The target is a DUF427 domain-containing protein, or possibly one domain of it. Its binding site combines an exposed strand with neighbouring loops that carry both aromatic and charged side chains. The binder is an 86-residue minibinder.

Target sequence: MFKPKPIPPQPDQESVWDYPRPPRLESSTQHIQVIFNQITIADSHRTYRVLETSHPPVYYIPPEDIQMEYLHQTPRQSFCEWKGTANYYTIQAGDRQEVNAAWFYSDPTHEFAALKNYVAFYPSRMDACYIDEEKVQPQPGDFYGGWITKNIVGPFKGSVDSWGW

Starting binder sequence: MVRVWKYKKKGDFLIHISDYKFPVREVIIILENAKGEKKIVRLPVNLAAGQPYDVELKSDRAELDPKKLTVILLNENNILTFTYPL

The two are predicted to dock like this:
């Protein structure tokens, strides 16, 4: 199959295939929670979400709404041509550690300047992530950190099976 | 080691770089089409030997339609080059 077939969205749904490219930055007042080792490490009503064709949204949380004592910057970096250089945090709480489980942009590109120092989490590395009390399903694969809820329809990029999309 | 994930519909490339044996101060990525036209991305970096590094490029394959990818890792004393057909 050379082309994925988008799932038609119901009126209360968003199709990731209707999202733009280049990506759009959008403010959100949805209730965002991140649970790590039974601790609520993030709780916010004032996030940004990034919308990009074929990807579930990624949420970026202001550090003021995060228990930052659990986040420790590492030397890992990556480059995104849209957003710039990403820096990474390891999350450590109690006896649990997840290496490079969150990221942020300290000097984002102009179009993404509002994300400066906001933190995105890989849902697969947390006990749970919630949007408006709905538990998030992680985007497949190891490279993208999209947040899947029932109102978001794919198919989604992220796994080896999406190679060639 | 360099691994490349290519998403043909969007012209996106995810390039994973690891396991190199010297510190890297610049990463150069070159996409070249059949006509020899090039897109060159030069990234100043401060990477320890073997430190994993990922690059996501937004190259529009329809406009350039690249056929070759070159990744160059360098510092003051060392150069390592990888070339991949696309």
């Amino acid at each position: 199959m050379f082309k994925p077939k988008p799932i038609p969205p119901q009126p209360d749904q968003e199709s990731v295939w209707d999202y733009p490219r280049p990506p759009r930055l959008e403010s959100s007042t949805q209730h965002i929670q991140v649970i790590f080792n039974q601790i609520t490490i993030a709780d916010s009503h004032r996030t940004y979400r990034v919308l990009e064709t074929s990807h579930p949204p990624v949420y970026y949380i202001p550090p003021e709404d995060i228990q930052m004592e659990y986040l420790h910057q590492t030397p890992r970096q990556s480059f995104c041509e849209w957003k710039g250089t990403a820096n990474y945090y390891t999350i450590q709480a109690g006896d649990r550690q997840e290496v490079n489980a969150a990221w942020f942009y300290s000097d984002p590109t102009h179009e993404f300047a509002a994300l400066k120092n906001y933190v995105a989490f890989y849902p697969s590395r947390m006990d749970a992530c919630y949007i408006d009390e709905e538990k998030v399903q992680p985007q497949p694969g190891d490279f993208y950190g999209g947040w899947i809820t029932k109102n978001i329809v794919g198919p989604f990029k992220g796994s080896v099976d999406s190679w060639g999309w | 080691m360099v691994r490349v994930w290519k998403y043909k519909k969007k012209g996106d490339f995810l390039i994973h770089i690891s396991d190199y044996k010297f510190p890297v101060r610049e990463v150069i990525i070159i996409l070249e089409n059949a006509k020899g036209e090039k897109k060159i991305v030069r990234l100043p970096v401060n990477l320890a030997a073997g430190q994993p590094y990922d690059v996501e490029l937004k190259s529009d394959r329809a406009e350039l339609d690249p056929k070759k990818l070159t990744v160059i890792l360098l510092n003051e004393n060392n150069i390592l080059t990888f070339t991949y057909p696309l």

The binder's fifth strand pairs with the target strand running from Gln77 to Cys80, while its first two strands and the loop between them face target Arg21, Phe143, Lys157 and Trp163. All structures and binding changes here come from computation, and none has been observed experimentally. Each mutant is compared with the parent, meaning the best design up to that point.

Binder Leu57, in the fifth strand, only grazes target Glu81. Does the L57E mutant bind less well than the parent?

Prediction: Yes, far less well. The model cannot place this mutant on the target with confidence, so there are no reliable new contacts to read. A negative charge near Glu81 may be repelled, or losing the leucine may unsettle the binder's strand.

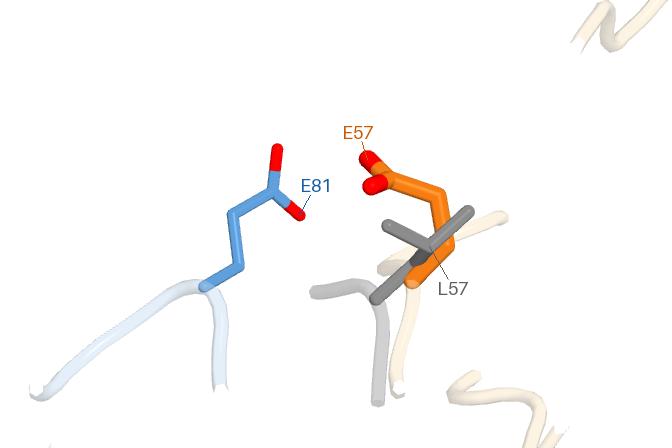
L57E laid onto the parent's pose near target Glu81, with the old side chain gray, the new one orange and target residues blue. These views use one predicted model apiece and draw its polar contacts as dashes; some don't hold up in repeat predictions, and the text doesn't count them.

Binder Lys10, in the loop after the first strand, rests against target Arg21. Does K10L favour binding or disfavour it?

Prediction: It favours binding. Leu10 packs against target Trp17, Ser54 and Lys157, and its backbone hydrogen-bonds to Arg21 and Trp165. A neutral, hydrophobic side chain probably settles more easily than lysine among these positive and aromatic groups. This mutant becomes the parent.

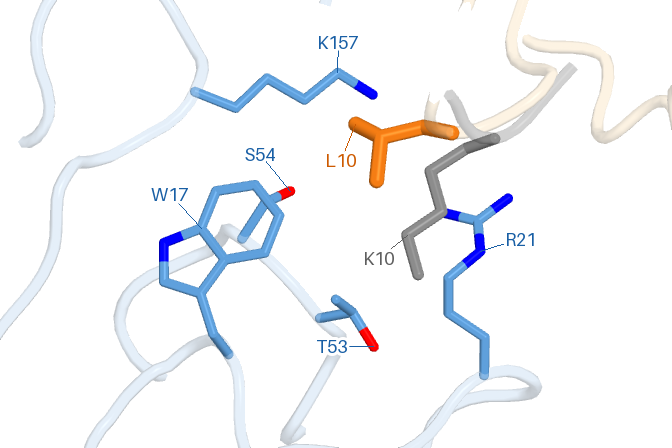
K10L with target Trp17, Arg21, Thr53, Ser54 and Lys157.

Binder Leu43, in the fourth strand, packs against target Phe79. Would L43F tighten or loosen the grip on the target?

Prediction: Loosen it, by a large margin. Phe43 still touches Phe79, so the contacts alone do not explain the loss. One possibility is that the larger, stiffer ring fits poorly beside the paired strands. Leu43 stays.

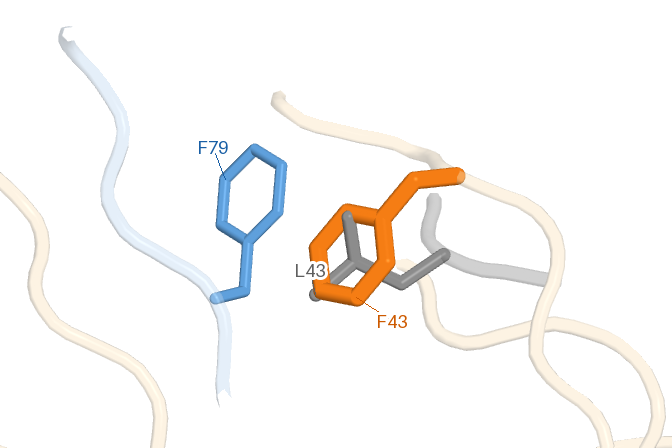
L43F with target Phe79.

Binder Tyr7, in the first strand, lies against target Lys157 and Trp165. Binder Lys58, in a loop, forms a salt bridge with target Glu52, packs on Trp82 and makes a backbone hydrogen bond to Glu81, with positive Arg21 and Lys157 nearby. Would dropping Y7E+K58M from the panel mean missing a better binder?

Prediction: No, binding is expected to decline. Glu7 gains a salt bridge with Lys157, and Met58 keeps the Glu81 and Trp82 contacts. However, the Glu52 salt bridge goes, and binder positions 7 and 9 both lose touch with Trp165. The cost cannot be assigned to either substitution alone, and neither is kept.

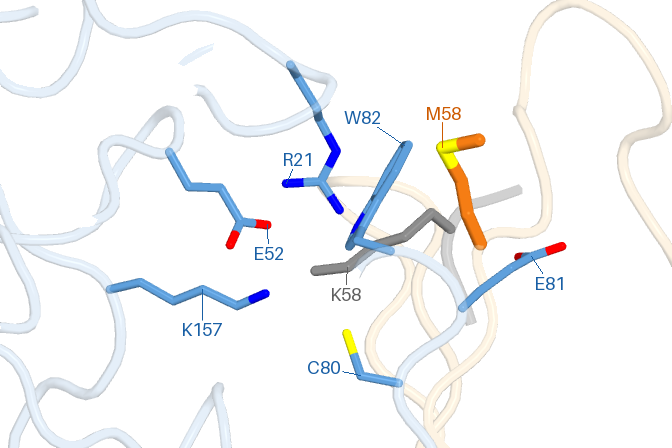
K58M with target Arg21, Glu52, Cys80, Glu81, Trp82 and Lys157.

Binder Lys9, in the first loop, touches target Lys3 and Trp165 and shares a backbone hydrogen bond with the latter. Does K9P damage binding?

Prediction: It doesn't; binding improves. Pro9 packs against target Pro4, and the surrounding contacts rearrange: binder Val4 reaches Trp165, Tyr7 moves from Trp165 to Trp163, and Lys8 meets Gly164. Leu10 gives up its Lys157 contact and its hydrogen bond to Arg21. The gain may come from a stiffer loop or from removing a positive charge near target Lys3. K9P joins K10L in the parent.

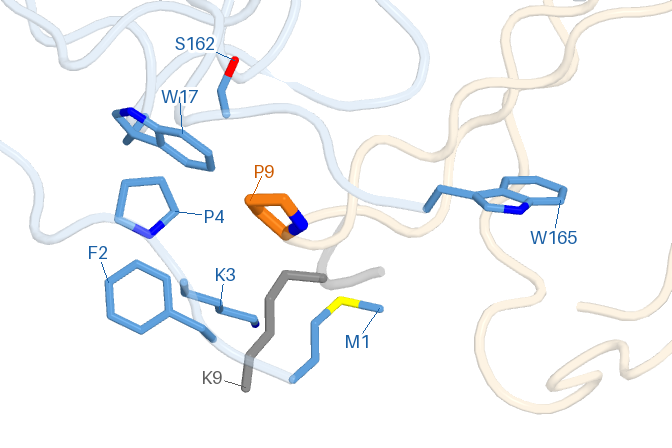
K9P with target Met1, Phe2, Lys3, Pro4, Trp17, Ser162 and Trp165.

Binder Lys58 still pairs with target Glu52, hydrogen-bonds through its backbone to Glu81 and leans on Trp82, close to the like charge of Lys157. How is binding affected by K58H?

Prediction: Hardly at all. His58 loses the salt bridge but keeps the backbone bond, packs on Glu81 and Trp82, and adds a hydrogen bond to Trp82. These contacts, with less repulsion from Lys157, may offset the loss, so the Glu52 salt bridge appears replaceable. The parent keeps Lys58.

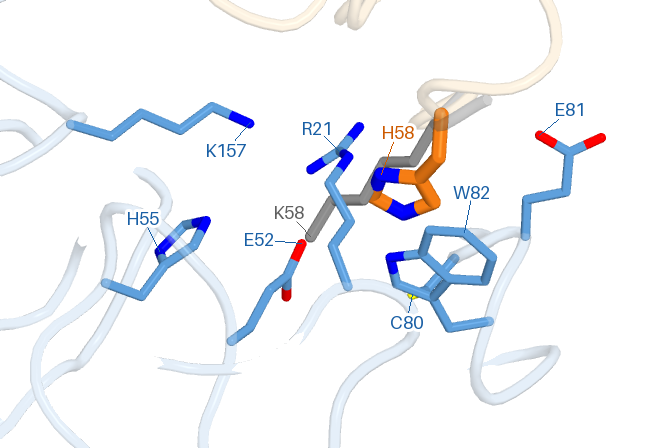
K58H with target Arg21, Glu52, His55, Cys80, Glu81, Trp82 and Lys157.

Binder Gln51, in the loop before the fifth strand, hydrogen-bonds to the backbone of target Pro75, while binder Leu57 just brushes target Glu81. Does the Q51N+L57E mutant bind less well than the parent?

Prediction: Yes, less well. The shorter Asn51 scarcely reaches Pro75, and Glu57 sits near the like charge of Glu81. Neighbouring binder Glu56 also loses its backbone hydrogen bond to Glu81. This fits the earlier setback with L57E, although the decline is smaller on this parent and the share due to Q51N is unknown. Neither substitution is kept.

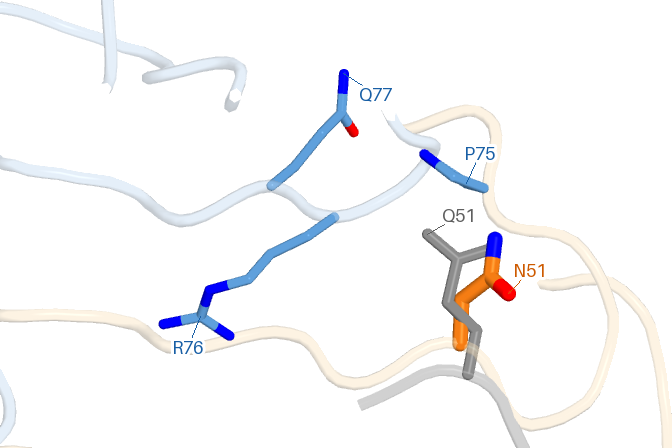
Q51N with target Pro75, Arg76 and Gln77.

Binder Leu14, in the second strand, packs against target Phe143 and Trp163, and binder Val55, in the fifth, against target Phe79. Does L14D+V55F favour binding or disfavour it?

Prediction: It strongly disfavours binding. Asp14 hydrogen-bonds to target Tyr144 but loses both aromatic partners. Phe55 stays on Phe79, and contacts around target Gly164 and Trp165 reshuffle. A charge in a hydrophobic patch and crowding at Phe79 are both plausible causes, which this mutant cannot separate. The parent stands.

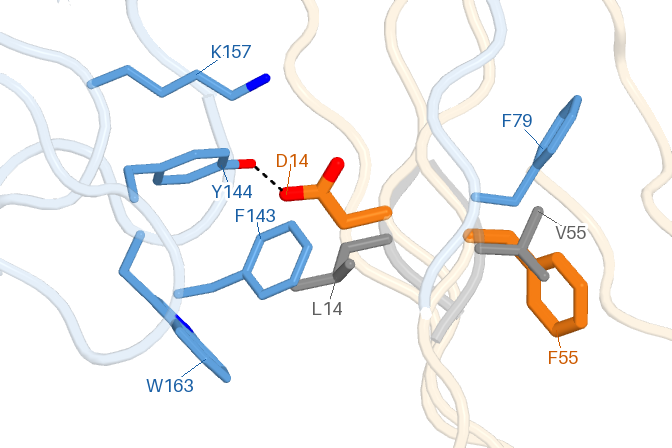
L14D+V55F with target Phe79, Phe143, Tyr144, Lys157 and Trp163.

Binder Leu86, at the end of the chain, touches target Trp165. Would L86F tighten or loosen the grip?

Prediction: Neither, most likely. Phe86 makes no lasting contact with the target, and binder Trp5 takes over from Val4 against Trp165. Several binder residues seem able to cover this terminal tryptophan, which may be why losing one contact matters little. Leu86 remains.

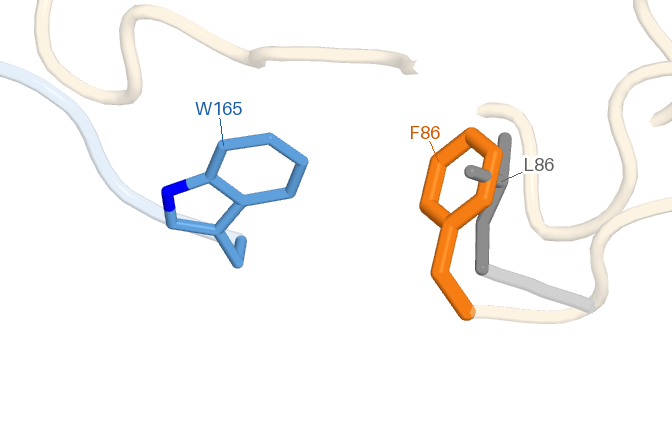
L86F with target Trp165.

Binder Lys8, in the first loop, rests on target Gly164, while binder Asp60, in another loop, has no regular target partner. Would leaving out K8N+D60F mean missing a better binder?

Prediction: No, modelled binding falls. Asn8 makes a backbone hydrogen bond with target Trp165, but Phe60 only skims Glu81. Binder Pro9 shifts from target Pro4 to Lys3, while Val4 loses Trp165 and Leu10 loses Thr53. Either the disturbed loop or a hydrophobic ring with little to pack against could be responsible. Both substitutions are left behind.

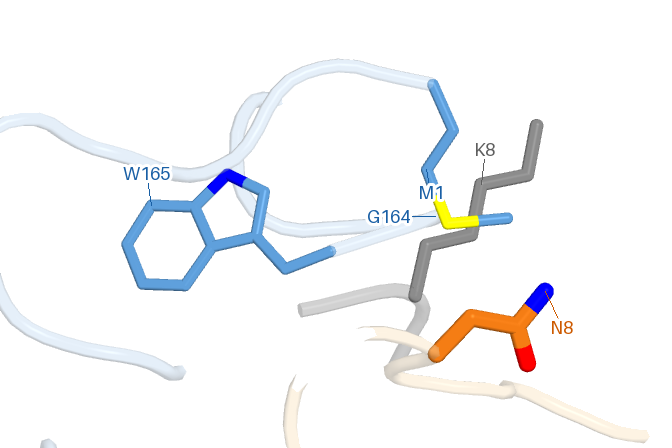
K8N with target Met1, Gly164 and Trp165.

Binder Tyr7 now packs against target Ser54, Lys157, Ser162 and Trp163, whereas binder Ala34 lies in a loop with no steady target contact. Does Y7F+A34D damage binding?

Prediction: It doesn't; binding holds about level. Phe7 keeps most of those partners, giving up Ser162 and adding Trp17 and Trp165, while Asp34 stays clear of the target. Binder Val4 and Leu86 lose Trp165, and Lys6 loses a backbone bond to Gly164. The tyrosine hydroxyl seems dispensable, but the parent is unchanged.

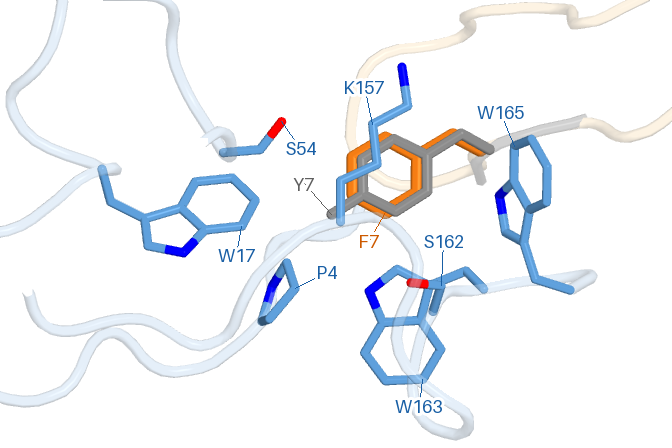
Y7F with target Pro4, Trp17, Ser54, Lys157, Ser162, Trp163 and Trp165.

Binder Lys8 touches target Gly164. Binder Asp12, in the second strand, forms salt bridges with target Arg21 and Lys157, despite negative Glu52 nearby. How is binding affected by K8R+D12H?

Prediction: Negatively. Arg8 makes only glancing contact with Gly164 and Trp165. His12 still hydrogen-bonds to Arg21 and Lys157, but the salt bridges are gone. Losing the negative charge between two positive groups is the likeliest cause, though K8R may contribute. Neither is carried forward.

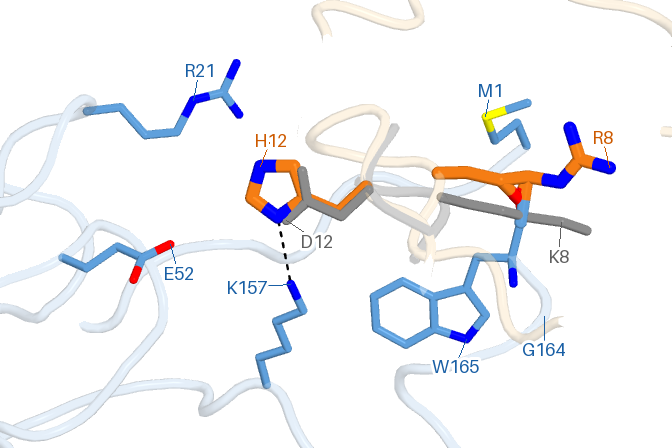
K8R+D12H with target Met1, Arg21, Glu52, Lys157, Gly164 and Trp165.

Binder Leu14 sits against the rings of target Phe143 and Trp163. Does the L14M mutant bind less well than the parent?

Prediction: Yes, less well. Met14 keeps both partners and adds Tyr144, while binder Glu56 loses its contact with Phe143. Touching more residues need not mean fitting better: branched leucine may fill this space more snugly than flexible methionine. That would also fit the decline of the mutant carrying Asp14. Leu14 is retained.

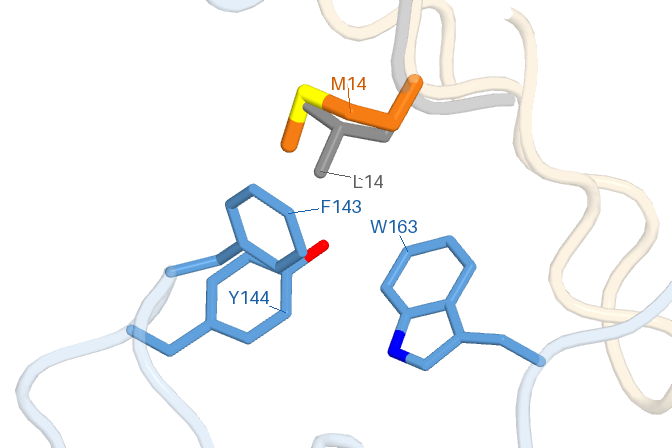
L14M with target Phe143, Tyr144 and Trp163.

Binder Tyr7 contacts target Ser54, Lys157, Ser162 and Trp163, and binder Pro9 touches target Pro4. Does Y7D+P9I favour binding or disfavour it?

Prediction: It favours binding. Asp7 trades the ring's broad packing for a salt bridge with Lys157, and Ile9 spreads across target Met1, Lys3 and Pro4. Binder Val4, Lys6 and Leu10 each lose a contact. Charge pairing and wider hydrophobic packing may both help, but neither is isolated, and Glu7 made the same salt bridge in a mutant predicted to bind less well. Since isoleucine can replace it, proline's stiffness appears unnecessary here. This mutant becomes the parent.

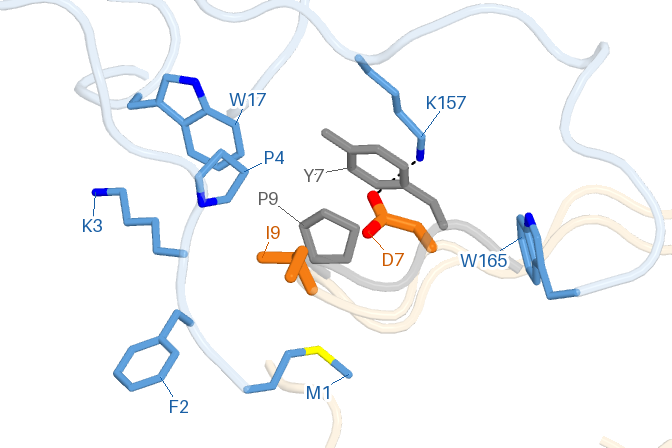
Y7D+P9I with target Met1, Phe2, Lys3, Pro4, Trp17, Lys157 and Trp165.

Binder Asp54, in the fifth strand, forms a salt bridge with target Arg76, pairs its backbone with Phe79 and touches Phe143. Would D54H tighten or loosen the grip?

Prediction: Loosen it. His54 preserves the backbone pairing and packs on target Ser78, but it leaves Phe143 and offers Arg76 only a hydrogen bond. The arginine probably prefers a negatively charged partner. Asp54 stays.

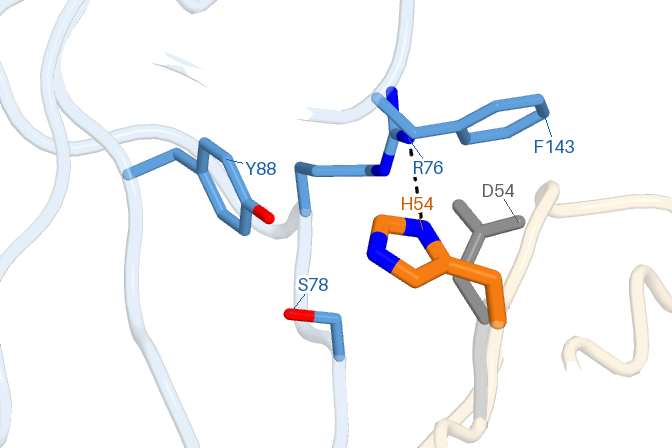
D54H with target Arg76, Ser78, Tyr88 and Phe143.

The best design overall is the Y7D+P9I mutant, which differs from the start by Y7D+K9I+K10L. It is predicted to bind far better than the starting binder, and its interface is modelled with confidence.

Final binder sequence: MVRVWKDKILGDFLIHISDYKFPVREVIIILENAKGEKKIVRLPVNLAAGQPYDVELKSDRAELDPKKLTVILLNENNILTFTYPL

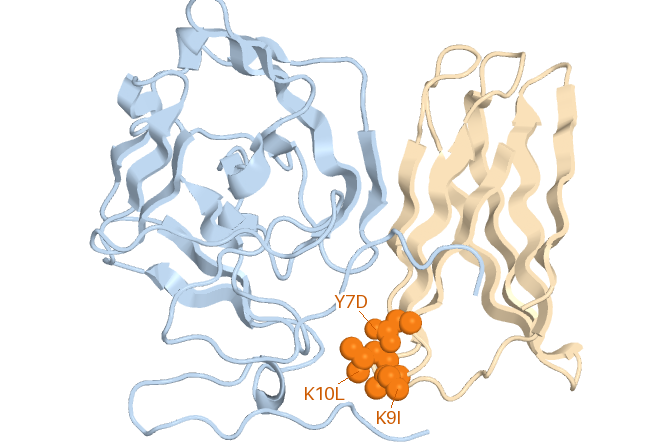
The whole final complex, with the target pale blue, the binder pale orange and the side chains that differ from the start as orange spheres.

For this target, the predictions favour a binder whose Asp54 and Glu56 pair through the backbone with target Phe79 and Glu81. They favour medium-sized, branched hydrophobic side chains against the target's aromatic rings: binder Leu43 and Val55 on Phe79, and Leu14 on Phe143. They also favour acidic partners for the target's positive groups, with binder Asp54 facing Arg76 and Asp12 between Arg21 and Lys157.

In the first loop, the predictions prefer nonpolar residues to lysine, with leucine at binder position 10 and proline or isoleucine at 9 against the target's N-terminus. Position 7 accepts an aromatic ring or, alongside Ile9, an aspartate facing Lys157. Histidine at 58 and phenylalanine at 86 make little computed difference.

The predictions argue against glutamate at binder position 57, phenylalanine at 43, methionine at 14 and histidine at 54. Aspartate at 14, phenylalanine at 55 and histidine at 12 also look best avoided, though each was tried only together with another substitution.